# Refining a minibinder against a Nannocystis UPF0158 family protein

The starting design was a 66-residue minibinder that rested its first and third helices against a UPF0158 family protein from Nannocystis.

Target sequence: MRGHAPRRRRPHARLGLLRIAFECADLESRSYYDTVTGEVCVTGPFEDDPGERERIDADPQRYLEIDRLPSHEQYQWMARFATEEVGDVRLRERLLRALEGRGPFRRFKDALLSAPQERERWFAYHARALRRAIEQWFATRDLPVRAAPPWARRD

Starting binder sequence: PELTDEEFERKRFKLLLRIGDRFAKRAGPEAQEILEAFKATGSDSVDEAEAIVLAFLPYITFYLDR

This is the structural model for those sequences.
Amino acid sequence: MRGHAPRRRRPHARLGLLRIAFECADLESRSYYDTVTGEVCVTGPFEDDPGERERIDADPQRYLEIDRLPSHEQYQWMARFATEEVGDVRLRERLLRALEGRGPFRRFKDALLSAPQERERWFAYHARALRRAIEQWFATRDLPVRAAPPWARRD
Amino acid sequence: PELTDEEFERKRFKLLLRIGDRFAKRAGPEAQEILEAFKATGSDSVDEAEAIVLAFLPYITFYLDR
């Protein structure tokens, strides 16, 4: 059986869908990268495409599961943001204290609830860090050239 | 190939709306209003749907207790 890549090498994978998949905000859903088409596939409680779950399960070399962002990376991103991006000394100290205690993610988020400008900067910082994590995820895989990530293919 | 470029784009659009519905429900009434206004435009733009879902994403992940 012959594998197919689109003749035009269309950038089928969208970075935005990859960001959504890597965040894995829906606990009942699982996300996969289809190395043949570059599509992001999502399975969940309601199937939109009958048989898709079985096709994905039957071909784990083609459909690579996108893992949830690890907690230790999230912690490191929060710590770096607090030290490198927050200019308000009082807020920075509060964020760093939140990270030293129990429930660091909740306490970090609570501290930002009262600082909307810094919260928006955190969202932007997190998006950049997530982009780098996606790039690293692909770099550690032994993918065929035709399955190349979208940021590696077009000029 | 079974799917044309147009069929792939429609599949992506439907997926994004489905994710958007789930995210907007969790993000609250303001997010729901934004998504419903987008649907009311009749747009089938994957770029526009993606932008909306990506705008919801930080609030979903920030609000959820992890």

Every structure and change in binding described here was predicted, and none was measured.

Binder residues Ile19, Phe23, Val53, Leu54 and Leu57 formed a hydrophobic cluster around target Ile20. Binder Asp47 and Glu50 made salt bridges with target Arg14, and binder Arg22 made one with target Asp26. Near the end of helix 3, binder Phe62 lay against target Lys109, Leu112, Arg119, Trp122 and Phe123.

Each mutant carried several binder substitutions and was built on, and compared with, the running best, initially the starting design.

## 1. Glu9Ile, Arg22His, Arg66Gln

The mutant combining Glu9Ile, Arg22His and Arg66Gln came out far behind in the prediction. Binder Arg22 had paired with target Asp26, whereas the shorter, mostly neutral histidine lay against target Leu27 and Phe46. The binder shifted, and its Phe23 left target Ile20. Positions 9 and 66 had little or no contact to lose, making the missing salt bridge the likelier cause.

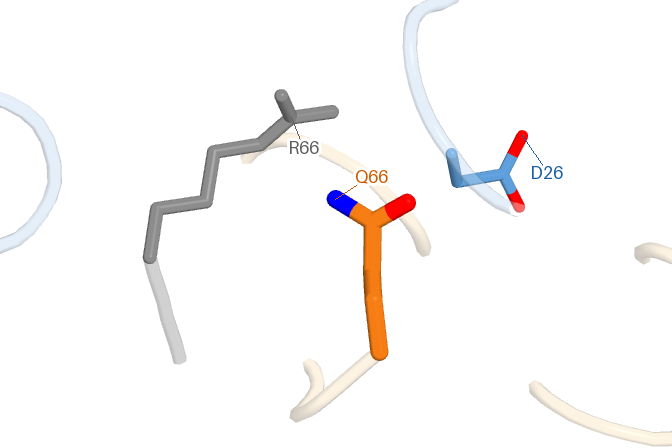
Arg66Gln, with the old binder laid onto the new pose, the old side chain in gray, the new one in orange and target Asp26 in blue. Throughout, dashed lines are the polar contacts of just the one model drawn; only those that persist from model to model count as bonds in the text.

## 2. Asp5Gly, Pro58Val, Leu64Ile

Together, Asp5Gly, Pro58Val and Leu64Ile were predicted to be severely damaging. Binder Pro58 had rested on target Phe123, while positions 5 and 64 had contributed little contact. Glycine may have destabilized helix 1, but the mutant could not be placed reliably, so the cause remained open.

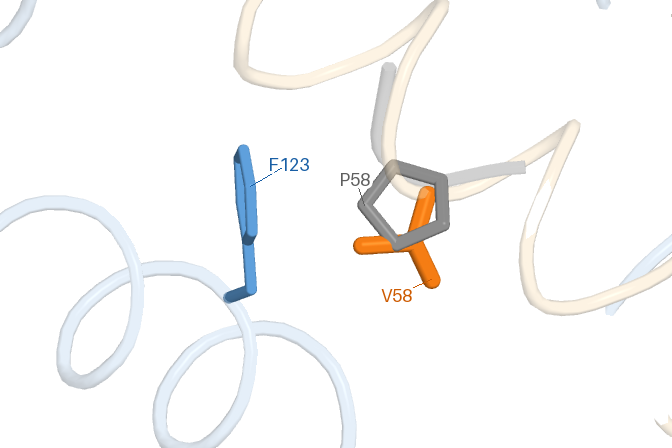
Pro58Val near target Phe123, with the mutant laid onto the earlier design's pose.

## 3. Arg18Lys, Arg22His, Leu54Asn

With Arg18Lys, Arg22His and Leu54Asn, the design scored far below the running best. Binder Lys18 gained a salt bridge to target Glu47, but histidine at 22 again gave up the one to target Asp26. Binder Leu54 had covered target Gly16, Arg19 and Ile20; asparagine reached only the glycine, hydrogen-bonding to its backbone. The new polar contacts apparently could not replace the lost ion pair and hydrophobic cover.

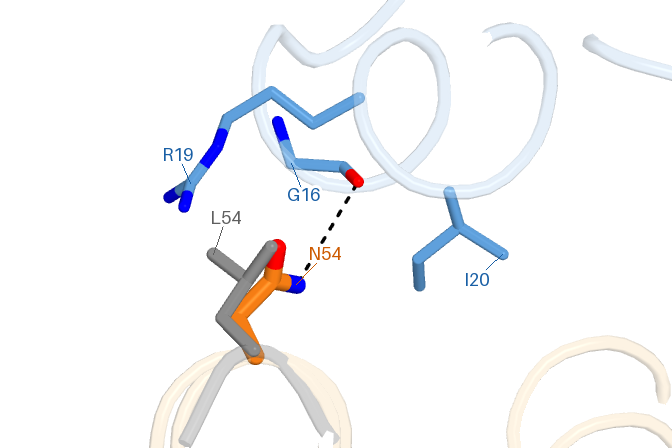
Leu54Asn beside target Gly16, Arg19 and Ile20.

## 4. Leu57Phe, Asp65Glu

Leu57Phe and Asp65Glu made the design much less likely to bind, by the model. Binder Leu57 had fitted against target Ile20 and Glu23, while binder Asp65 had no consistent partner. A rigid ring may have crowded the central cluster, although no dependable pose emerged to show it.

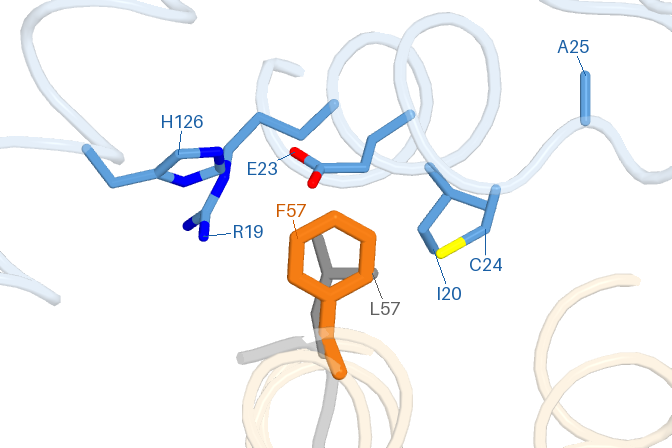
Leu57Phe among target Arg19, Ile20, Glu23 and His126.

## 5. Asp5Glu, Arg18Asn, Ile19Met, Pro58Asp

Asp5Glu, Arg18Asn, Ile19Met and Pro58Asp came out ahead in the prediction, and all were carried forward. Binder Asn18 hydrogen-bonded to target Asp48, which arginine had simply leaned on, and also met target Phe46. The flexible methionine at 19 kept target Ile20 while reaching that same phenylalanine. Binder Asp58 traded contact with target Phe123 for a salt bridge to target Arg19, and position 5 stayed peripheral. Any of these gains could have contributed.

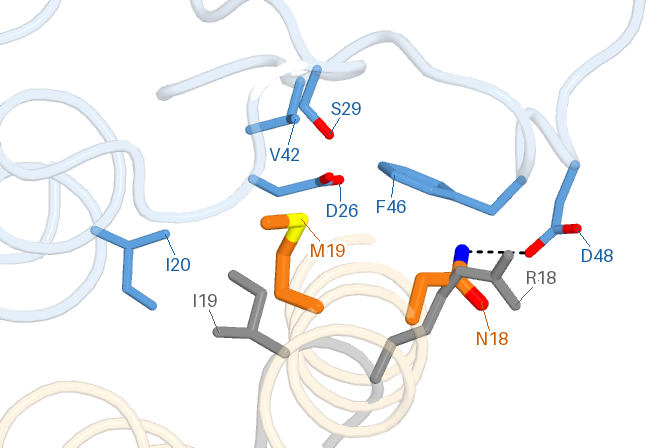
Ile19Met and Arg18Asn with target Ile20, Phe46 and Asp48.

## 6. Leu3Arg, Arg12Gln, Met19Gln, Leu54Tyr

The combination of Leu3Arg, Arg12Gln, Met19Gln and Leu54Tyr was predicted to be strongly deleterious. Binder Arg3 gained a salt bridge to target Glu39, but position 12 lost its own, along with contact to target Leu17. Glutamine at 19 put a polar group by target Ile20 and no longer reached target Phe46. Tyrosine at 54 lay on target Leu15 and Arg19, away from target Ile20, and the whole binder moved. Disruption of the hydrophobic center was a plausible cause.

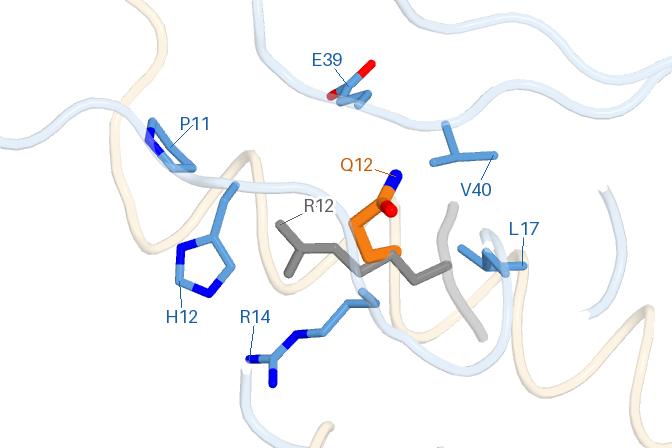
Arg12Gln near target Arg14, Leu17 and Glu39.

## 7. Arg12Glu, Asp58Arg, Asp65Asn

The mutant bearing Arg12Glu, Asp58Arg and Asp65Asn scored above the running best and replaced it. Binder Glu12 lay against target Arg14 and Leu17 and hydrogen-bonded to the arginine's backbone, while binder Phe8 spread onto target His12, Ala13 and Gly38. Arginine at 58 restored contact with target Phe123.

The substituted positions gave up salt bridges to target Glu39, Arg19 and Arg106, respectively, so ion pairs alone were a poor guide. An acid beside target Arg14 and better seating of binder Phe8 may have outweighed those losses.

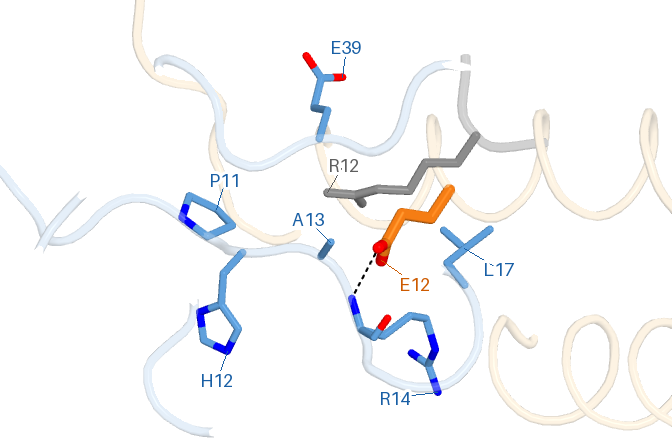
Arg12Glu with target His12, Arg14, Leu17 and Glu39.

## 8. Leu3Met, Glu12Arg, Asn18Tyr

Leu3Met, Glu12Arg and Asn18Tyr left the design behind in the prediction. Arginine at 12 recovered its salt bridge to target Glu39 but brought positive charge close to target Arg14, and binder Phe8 withdrew from target His12, Ala13 and Gly38. This mirrored the previous mutant and suggested a preference for glutamate at 12. It was not a clean test, since binder Tyr18 also met target Phe46 and binder Met3 had no stable partner.

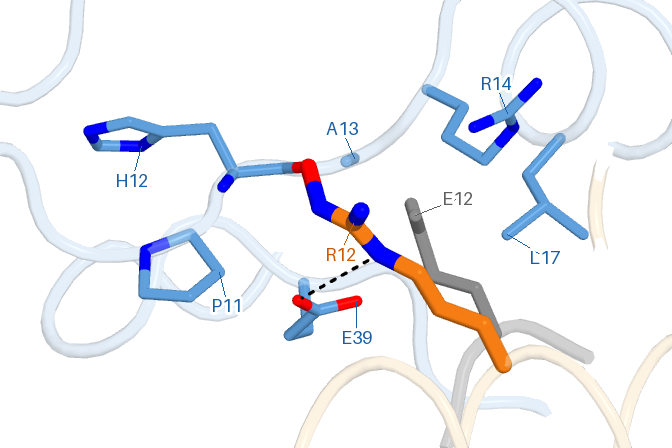
Glu12Arg with target His12, Ala13, Arg14 and Glu39.

## 9. Leu3Arg, Glu5Gln, Phe8Leu

As a set, Leu3Arg, Glu5Gln and Phe8Leu were predicted to be damaging. Binder Arg3 paired with target Glu39, and position 5 still only grazed the surface. Leucine at 8 kept target Pro11, His12 and Glu39 but lost target Ala13 and Gly38. A broad, flat ring probably covered these small residues better than a branched chain could.

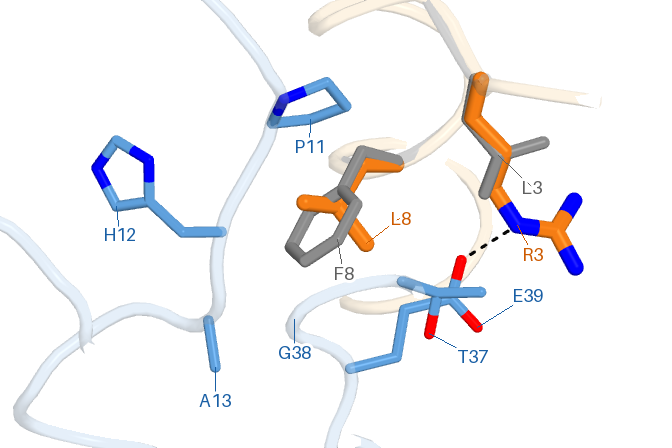
Phe8Leu and Leu3Arg near target Pro11, His12, Ala13, Gly38 and Glu39.

## 10. Arg22Lys, Leu54Tyr, Arg58Glu

After Arg22Lys, Leu54Tyr and Arg58Glu, binding was far less likely, by the model. Lysine at 22 stayed on target Phe46 but lacked arginine's hydrogen bond to target Ser29. Tyrosine at 54 hydrogen-bonded to target Glu23 while leaving target Arg19, and glutamate at 58 put a like charge near target Glu23. Binder Arg66 also lost its contacts. Repulsion may have contributed, though acidity at 58 was not enough to explain the result: the shorter aspartate had earlier found a partner in target Arg19.

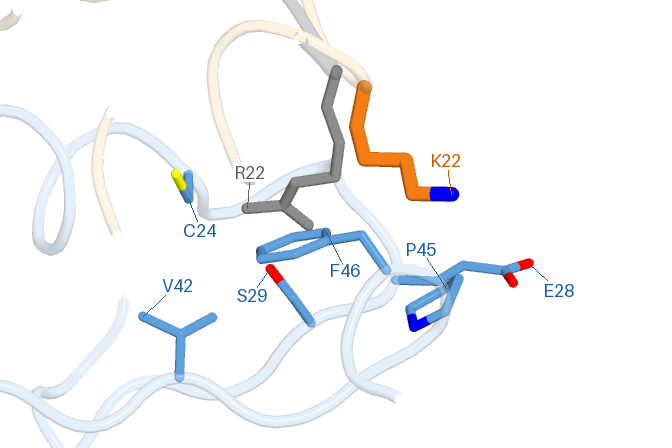
Arg22Lys beside target Glu28, Ser29 and Phe46.

## 11. Leu3Ile, Arg26Leu, Leu54Met, Arg58Lys

This mutant, with Leu3Ile, Arg26Leu, Leu54Met and Arg58Lys, scored below the running best. Binder Met54 and Lys58 kept their predecessors' partners, and position 3 remained marginal. The clearest loss was at binder position 26, where leucine could not maintain a salt bridge to target Asp26. New contacts from binder Glu5 and Phe8 to target Trp151 apparently did not compensate.

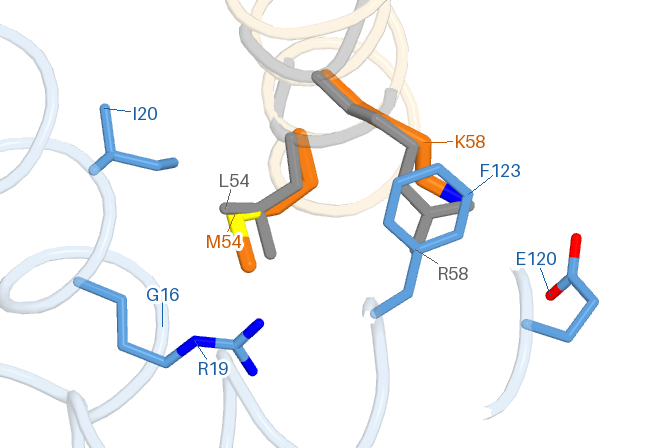
Leu54Met and Arg58Lys with target Arg19, Ile20 and Phe123.

## 12. Leu3Tyr, Glu12Met, Leu16Phe, Phe62Ile

The prediction put Leu3Tyr, Glu12Met, Leu16Phe and Phe62Ile far behind, with no trustworthy placement on the target. Binder Glu12 and Leu16 had both touched target Leu17, and binder Phe62 had occupied the patch around target Trp122 and Phe123. Isoleucine, smaller and nonaromatic, may have filled that patch poorly, but the changes in helix 1 could equally have been responsible.

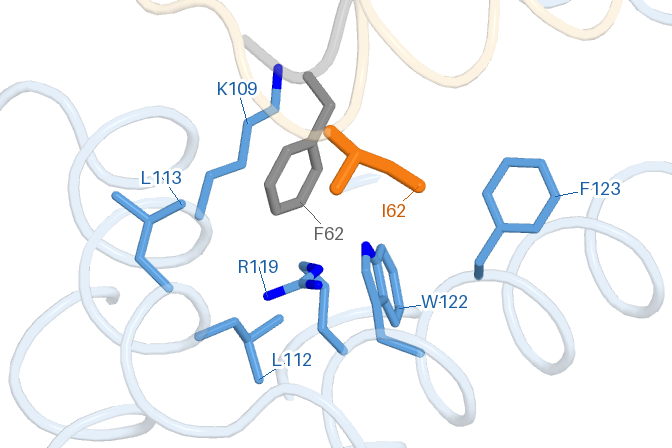
Phe62Ile among target Lys109, Leu112, Arg119, Trp122 and Phe123.

## 13. Met19Ile, Phe23Tyr

Met19Ile with Phe23Tyr was predicted to be beneficial, and this mutant became the running best. Position 19 returned to isoleucine, keeping target Ile20 and releasing target Val42. Tyrosine at 23 also stayed on target Ile20, and touched target Ala25 in place of Cys24. Farther away, binder Glu2 gained a salt bridge to target Arg146. The new hydroxyl showed no hydrogen bond to the target, and the local contacts did not clearly explain the gain.

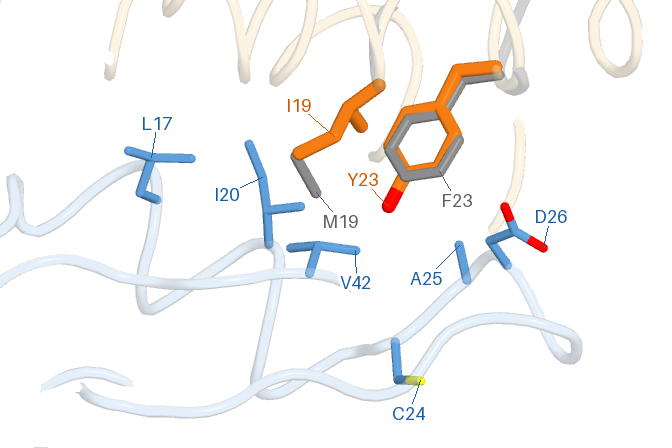
Phe23Tyr and Met19Ile near target Ile20, Cys24, Ala25 and Val42.

## 14. Leu15Val, Val53Thr, Phe62Trp

Introducing Leu15Val, Val53Thr and Phe62Trp was predicted to be highly deleterious. The pose became uncertain, leaving only the old contacts as clues. Valine shortened a side chain that had spanned target Leu17, Val40 and Val42. Threonine added a hydroxyl where the binder had met target Ile20, and tryptophan may have been too large for the site that held phenylalanine.

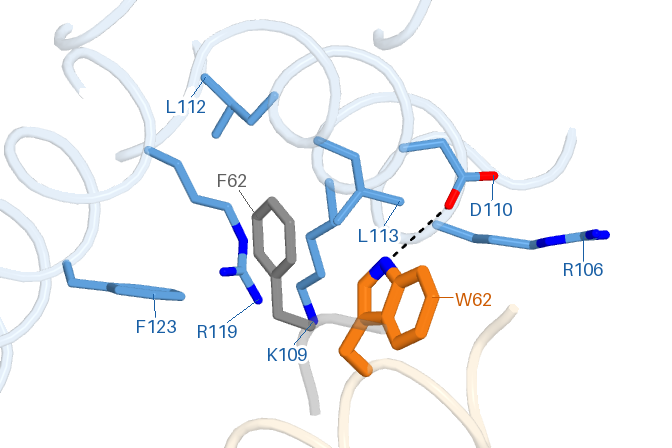
Phe62Trp with target Lys109, Leu112, Leu113, Arg119 and Phe123.

## 15. Phe8Arg, Leu15Val

The pair Phe8Arg and Leu15Val scored far below the running best. Arginine at 8 retained only target Pro11 and Glu39, and valine at 15 only target Val42. Binder Glu12 also lost its hydrogen bond to the backbone of target Arg14. Both substitutions thinned the packing along helix 1, which probably accounted for the drop.

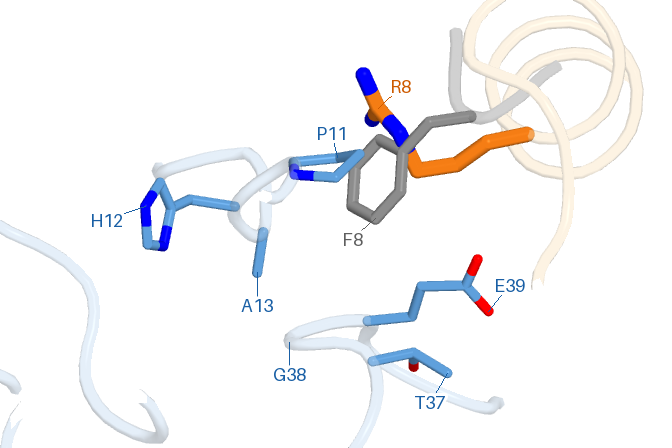
Phe8Arg near target Pro11, His12, Ala13, Gly38 and Glu39.

## 16. Leu3Gly, Ile19Val, Arg22Asp

By the model, a design with Leu3Gly, Ile19Val and Arg22Asp was much less likely to bind, and its position could not be established. Binder Leu3 had rested on target Glu39 and binder Ile19 on target Ile20, and both replacements were smaller. Binder Arg22 had lain on target Phe46 and paired with target Asp26, so aspartate may have turned attraction into repulsion.

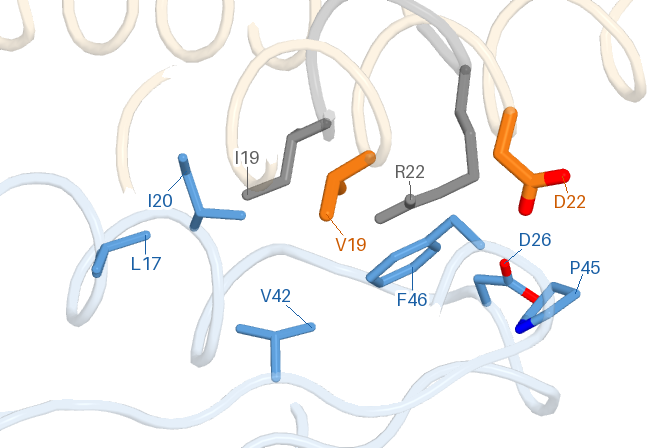
Arg22Asp and Ile19Val with target Ile20, Asp26 and Phe46.

## The resulting design

Mutant 13 was the best overall, coming out far ahead of the start with a confidently predicted interface. It carried Asp5Glu, Arg12Glu, Arg18Asn, Phe23Tyr, Pro58Arg and Asp65Asn.

Final binder sequence: PELTEEEFERKEFKLLLNIGDRYAKRAGPEAQEILEAFKATGSDSVDEAEAIVLAFLRYITFYLNR

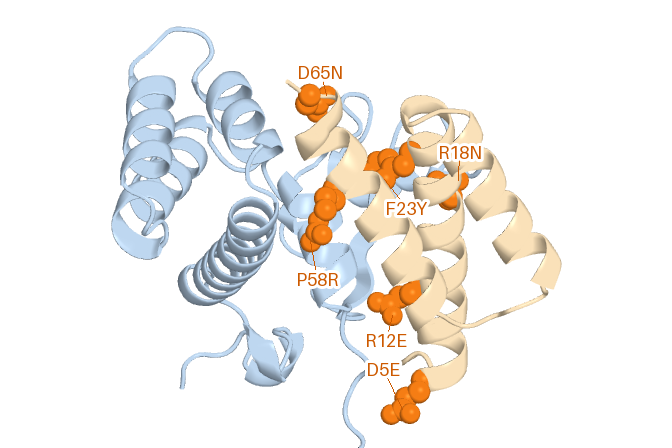
The whole final complex, with the target in pale blue, the binder in pale orange and side chains that differ from the start as orange spheres.

## What this target wants from a binder

Because substitutions always came in groups, the preferences at single positions are inferences. The predictions favored a hydrophobic cluster around target Ile20, with binder isoleucine or methionine at 19, an aromatic ring at 23, valine at 53 and leucines at 54 and 57. Around it, they favored binder Phe8 over target Pro11, His12, Ala13, Gly38 and Glu39, binder Leu15 across target Leu17, Val40 and Val42, and binder Phe62 against target Trp122 and Phe123.

Among charged residues, the favored design placed acids at binder positions 12, 47 and 50 around target Arg14, although the latter two were never varied. It kept binder arginines at 22 and 26, by the target loop holding Ala25 and Asp26. Position 58 followed no simple charge rule, as both aspartate and arginine appeared in mutants that came out ahead.

The predictions argued against replacing binder Phe8, Arg22 or Phe62, shortening binder Leu15, or putting polar or aromatic side chains at 53, 54 and 57. An extra salt bridge at the edge did not rescue mutants that gave up this packing.